A minibinder for the flavodoxin-like domain of methionine synthase reductase

The starting design is a 63-residue minibinder that lays two helices against the flavodoxin-like domain of rat methionine synthase reductase.

Target: FLLLYATQRGQAKAIAEEISEQALSHGFSADLHCVSESEKYDLKTETGPLVMVVSTTGTGDPPDTARKFVKEIHNKTLPTDFFAHLWYGLLGLGDSEYTYFCNGGKVIDKRLQELGAQHFYDTGHADDCVGLELVVEPWIDGLW

Starting binder: SEAERRWLERSRERRKSLLRRLRGKLEEARESGDEDKVAQFREYVGMAERLVRSVRRRLAAVQ

Computed backbone of the complex, before any changes:
Amino acid sequence: FLLLYATQRGQAKAIAEEISEQALSHGFSADLHCVSESEKYDLKTETGPLVMVVSTTGTGDPPDTARKFVKEIHNKTLPTDFFAHLWYGLLGLGDSEYTYFCNGGKVIDKRLQELGAQHFYDTGHADDCVGLELVVEPWIDGLW
Amino acid sequence: SEAERRWLERSRERRKSLLRRLRGKLEEARESGDEDKVAQFREYVGMAERLVRSVRRRLAAVQ
Repeated sequence: FLLLYATQRGQAKAIAEEISEQALSHGFSADLHCVSESEKYDLKTETGPLVMVVSTTGTGDPPDTARKFVKEIHNKTLPTDFFAHLWYGLLGLGDSEYTYFCNGGKVIDKRLQELGAQHFYDTGHADDCVGLELVVEPWIDGLW
Repeated sequence: SEAERRWLERSRERRKSLLRRLRGKLEEARESGDEDKVAQFREYVGMAERLVRSVRRRLAAVQ
């Protein structure tokens, strides 16, 4: 399966690495990349499920590393069935002390669905104010 | 497998650390007299306690 992370401070990367390692024990091979490495993956031709871990900046934006990805999927000329083949799960990171809680992940989640992508698993919204692990740990447990 | 056991051990330590932090926050809320936060962090502590128990059971099953 394809595993993408968008991180500003490394938290989303670390979580994606833990997911990738656990996948091996469940008999899965994760194709792990930073979302900025657009030459290494292609969502249009992806045949397996997508898993994303996406952090939120202090301004409520997706991380800088996701800038190109976000721009490309927000192209207004894309048809509403552009990702109709795509099944995904998304884990959003945020901080509830900020106005735009988990907005980095929410932006991507909304646009993927607008383009026809479907959840295979409930979206996670982890809160750094409380402790990301409260959501992250059970989210990963249920992923398999 | 050995890799699964190592992963579960790291998860256990993360969950234990979470539980300690949440218990600390609950104590702070009790000292401040903020009843809404006391109720909120009591629930979070309960959730973290269940997460620790769950990973401990999985570790026992893996040996």

Every structure and effect on binding here is a computational prediction, with nothing measured.

The binder's first helix faces an acidic surface. Its Arg10, Arg14, Arg15 and Arg21 form salt bridges across target Glu18, Glu21, Glu133, Glu137 and Asp141, joined by Arg58 from the second helix. Binder Leu18, Tyr44, Met47 and Leu51 gather around target Leu134. Each design mutates the best one so far, called the reference, and its mutations are kept only if it improves on that reference.

Assuming the binder acquires K25N and Y44E, the complex is predicted to be far less stable. Lys25 grazes target Cys129 and Val130, while Tyr44 covers target Val130 and Leu134. The mutant cannot be placed reliably. A charge against that greasy patch may be costly, but neither mutation is tested alone.

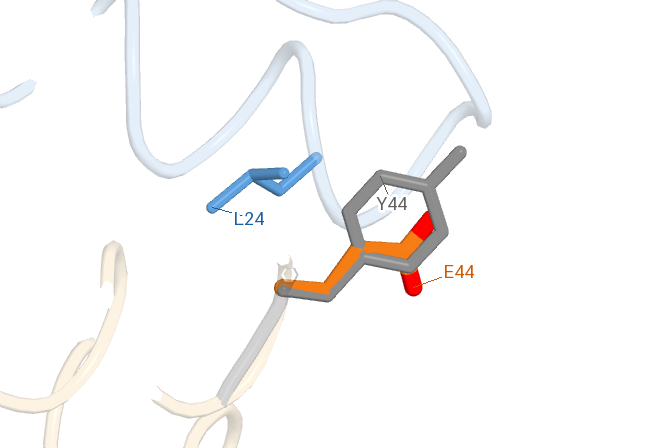
Y44E with target Leu24, the old binder laid onto the new pose; old side chains are gray, new ones orange and target residues blue. Here and below, any dashes link polar atoms that lie close in one sampled model; the text follows the consensus of the predictions, so the two can differ.

With L18W and K25L in place, the binder is expected to underperform the reference badly. Leu18 nestles against target Gly131, Glu133 and Leu134, with Lys25 at the rim. No convincing pose emerges, possibly because tryptophan is too bulky for leucine's place.

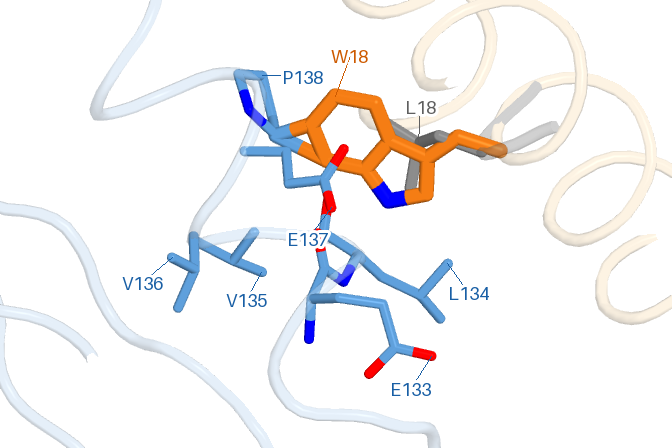
L18W with target Glu133 through Pro138, the old binder laid onto the new pose.

The L22W and Y44L variant's affinity is estimated to be far lower than the reference's. Leu22 and Tyr44 approach target Val130 from different helices. Enlarging one and shrinking the other may spoil the fit, though the new pose is too uncertain to tell.

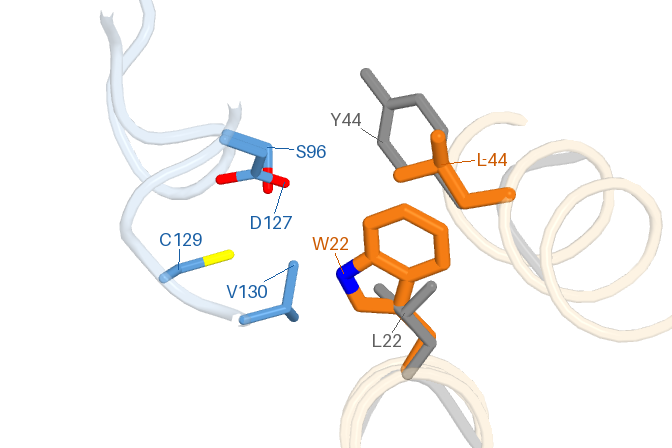
L22W and Y44L with target Cys129 and Val130, the old binder laid onto the new pose.

The W7A mutation is predicted to leave the binder better able to bind. Trp7, on the first helix, hydrogen-bonds to target Glu18 and leans on target Glu21, Gln22 and Ile140. Alanine keeps only the Gln22 contact, and binder Arg10 loses its bridge to target Glu21. These losses do not explain the gain; perhaps the large ring crowds the helix. W7A joins the reference.

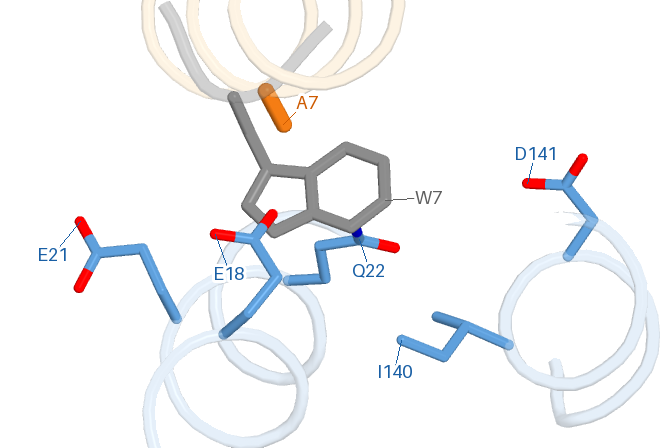
W7A with target Glu18, Glu21, Gln22 and Ile140.

Under A3L and A7S, computed affinity holds roughly steady. Ala3 only skims target Ser25, whereas leucine rests on both Leu24 and Ser25. Serine at position 7 has a fainter contact with target Gln22 than alanine does, so a gain and a loss may cancel.

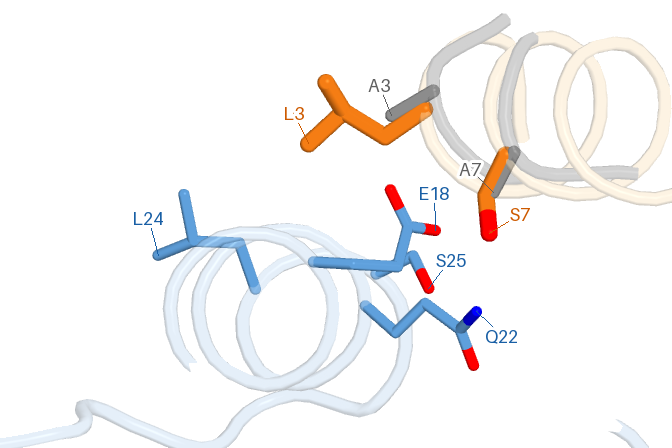
A3L and A7S with target Gln22, Leu24 and Ser25.

The modeled complex suggests that R21V loosens binding sharply. Arg21 pairs with target Glu133, and the mutant has no dependable pose. Valine has neither the reach nor the charge for that bridge, which is the likely cause.

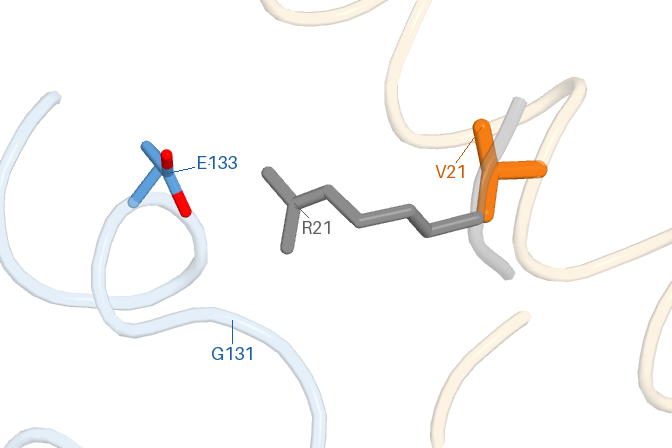
R21V with target Gly131 and Glu133.

Assuming the binder acquires R15K, the complex is expected to be far less stable. Arg15 bridges target Glu137 and Asp141, and with lysine the binder's placement becomes uncertain. Since the charge is unchanged, arginine's broad, forked tip may be what spans both acids.

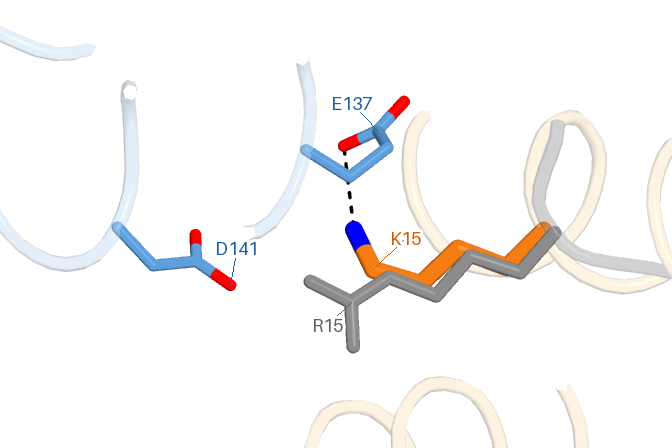
R15K with target Glu137 and Asp141.

With L18Y in place, the binder falls far below the reference in predicted binding. Leucine's fit against target Gly131, Glu133 and Leu134 gives way to an unreliable pose. Together with the earlier tryptophan design, this suggests too little room for a large aromatic ring.

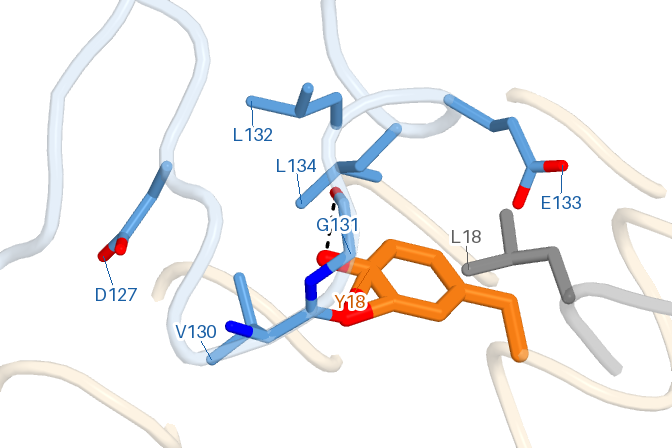
L18Y with target Gly131, Glu133 and Leu134.

The R21K variant's affinity is estimated to be lower than the reference's. Lysine loses the bridge to target Glu133 and merely brushes target Val130 and Gly131, which also lose their packing against binder Leu22 and Leu18. Positive charge alone seems insufficient here.

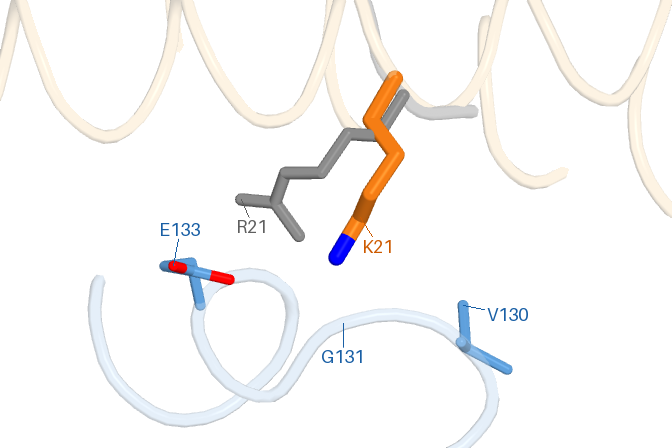
R21K with target Val130, Gly131 and Glu133.

The A7T mutation is predicted to leave the binder about as able to bind as before. Threonine sits against target Gln22 as alanine does, apparently adding nothing useful, so Ala7 stays.

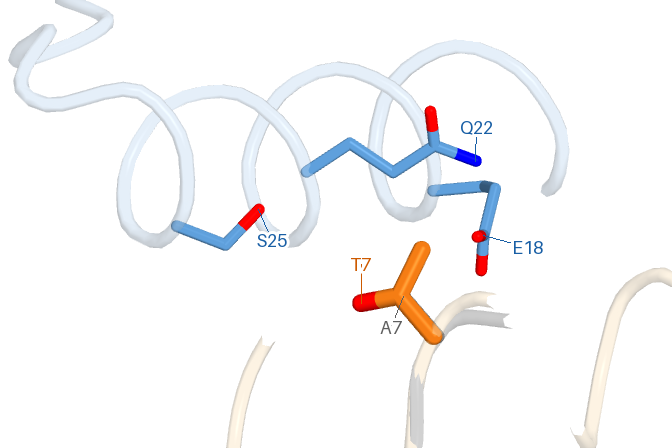
A7T with target Glu18, Gln22 and Ser25.

Under K25Q and M47Q, computed affinity goes down. Position 25 stays marginal, while Gln47 only grazes target Leu134, where methionine sat snugly. Binder Leu22 shifts from target Val130 to Leu134, and binder Leu18 loses target Gly131. Looser packing may be responsible, but the blame cannot be divided.

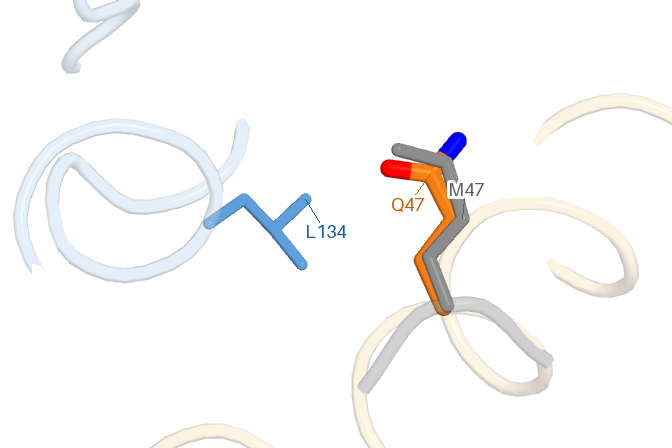
M47Q with target Leu134.

The modeled complex suggests that A3L alone tightens binding. Leucine again reaches target Leu24 and Ser25, plausibly burying more surface near the start of the first helix. This implies that A7S offset the benefit earlier. A3L joins W7A in the reference.

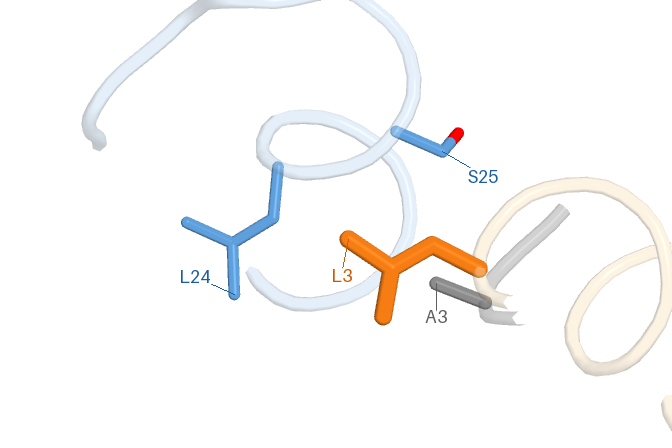
A3L with target Leu24 and Ser25.

Assuming the binder acquires R10N, the complex is predicted to be less stable. The short, neutral asparagine gives up the salt bridge to target Glu18 and hardly reaches target Glu21. Binder Leu18 and Leu22 also lose some packing, so the bridge may help seat the whole helix.

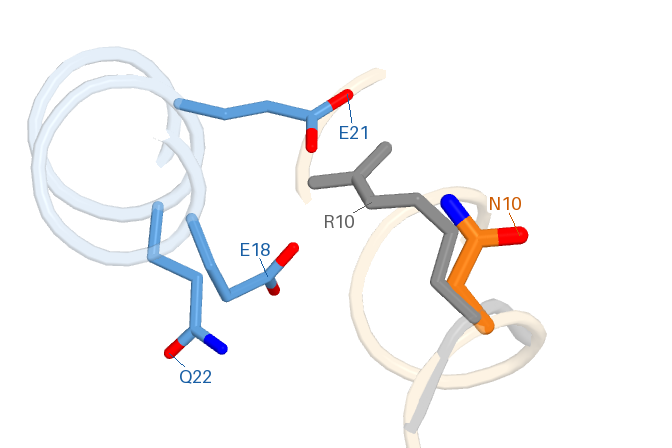
R10N with target Glu18, Glu21 and Gln22.

With Y44H in place, the binder roughly matches the reference in modeled binding. Histidine still covers target Val130 and Leu134, while binder Leu22 gains contact with Leu134 and binder Met47 loses it. A smaller ring seems adequate, but Tyr44 stays.

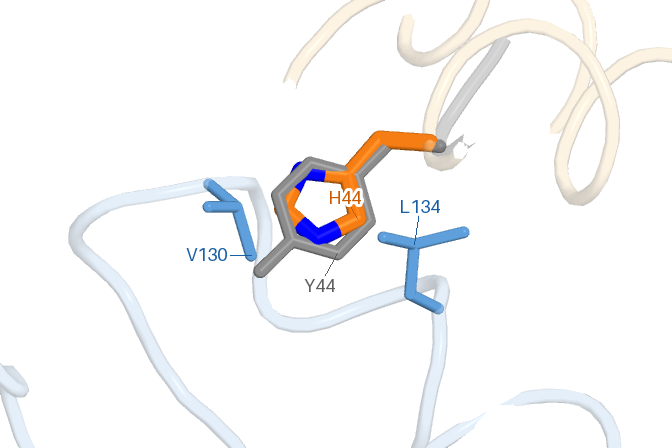
Y44H with target Val130 and Leu134.

The M47Q and S54D variant's affinity is estimated to be slightly higher than the reference's. This time Gln47 keeps methionine's contact with target Leu134. Further along the second helix, Ser54 has no steady partner, and aspartate puts a negative charge near target Asp141, normally an unfavorable pairing. The contacts do not explain the small gain, and both mutations are carried forward together.

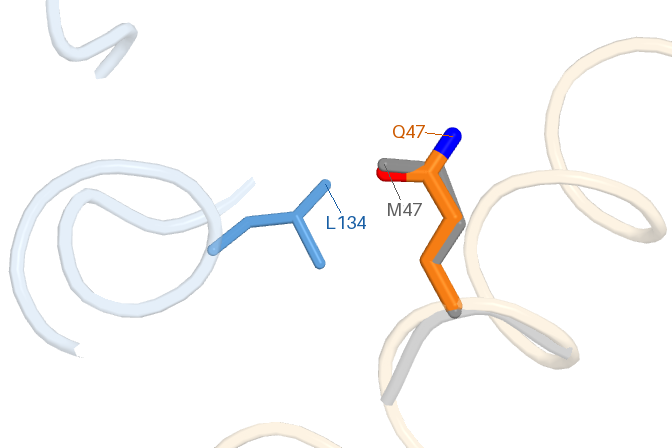
M47Q with target Leu134.

The E4H and R21H variant is predicted to be less able to bind. Position 4 stays peripheral, near target Ser25, while His21 trades the bridge to target Glu133 for a faint touch on target Val130. Binder Ala7 also loses target Gln22, and binder Lys25 its hydrogen bond to the backbone of target Cys129. Given the other replacements of Arg21, R21H is the likelier cause.

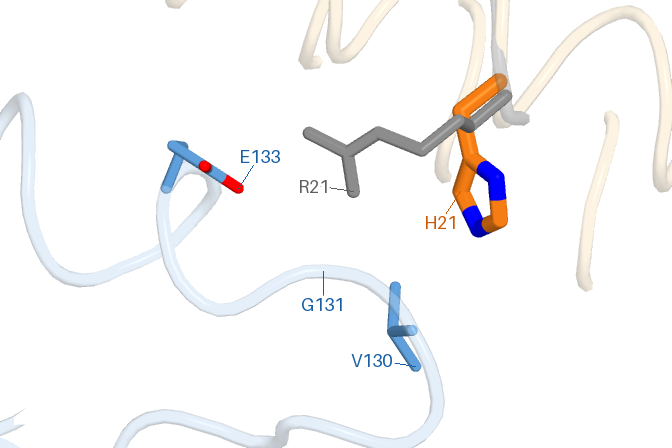
R21H with target Val130, Gly131 and Glu133.

Under S11L and V38I, computed affinity drops steeply, leaving no trustworthy pose. Ser11 hydrogen-bonds to target Glu137, which leucine's side chain cannot do. Val38, on the second helix, has no steady target contact, so suspicion falls mainly on position 11.

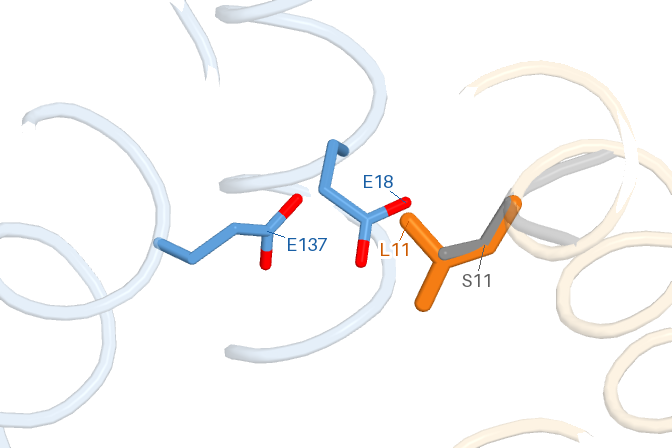
S11L with target Glu18 and Glu137, the old binder laid onto the new pose.

The modeled complex suggests that S11K and R58Y loosen binding greatly. They replace the serine bonded to target Glu137 and the arginine paired with target Asp141, and the binder no longer settles convincingly. Crowding at position 11, the missing bridge, or both could be responsible.

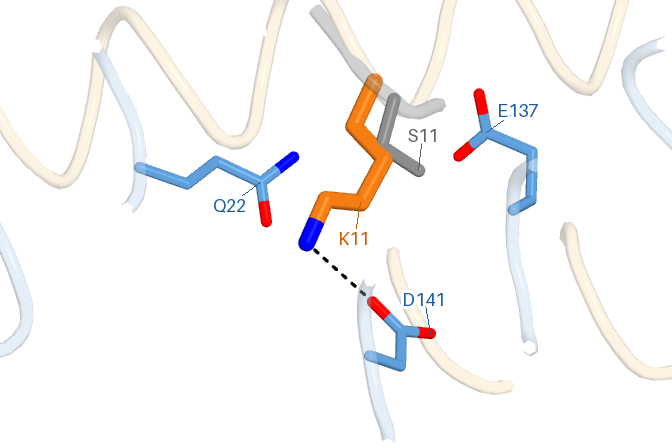
S11K with target Gln22, Glu137 and Asp141.

The best design overall carries A3L, W7A, M47Q and S54D. It is predicted to bind far better than the start, with moderate confidence in its interface.

Final binder: SELERRALERSRERRKSLLRRLRGKLEEARESGDEDKVAQFREYVGQAERLVRDVRRRLAAVQ

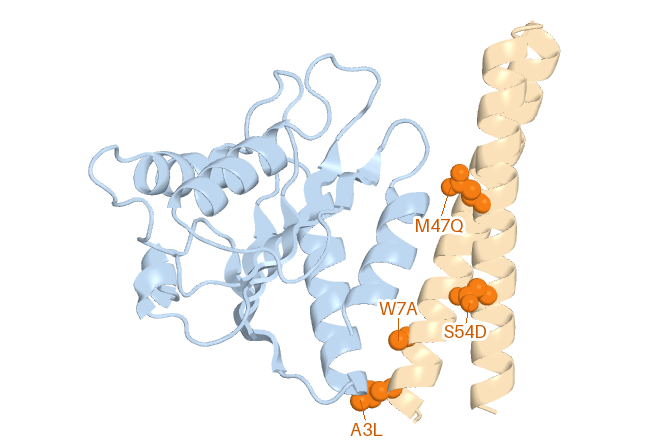
The final complex, with the target pale blue, the binder pale orange and side chains that differ from the start as orange spheres.

For this target, the predictions favor arginines facing the acidic surface: binder Arg10 at target Glu18, Arg15 at target Glu137 and Asp141, and Arg21 at target Glu133. Even lysine falls short at 15 and 21. Binder Arg14 and Arg58 add salt bridges and the small, polar Ser11 adds a hydrogen bond, though none is tested alone.

Around target Val130 and Leu134, the predictions favor leucine at binder position 18 and a ring, tyrosine or histidine, at 44. Glutamine at 47 is acceptable alongside Asp54. Near the binder's N terminus, they prefer leucine at 3 and a compact alanine or threonine at 7. They argue against large aromatics at 7 and 18 and, less directly, against long side chains at 11 or removing the ring at 44.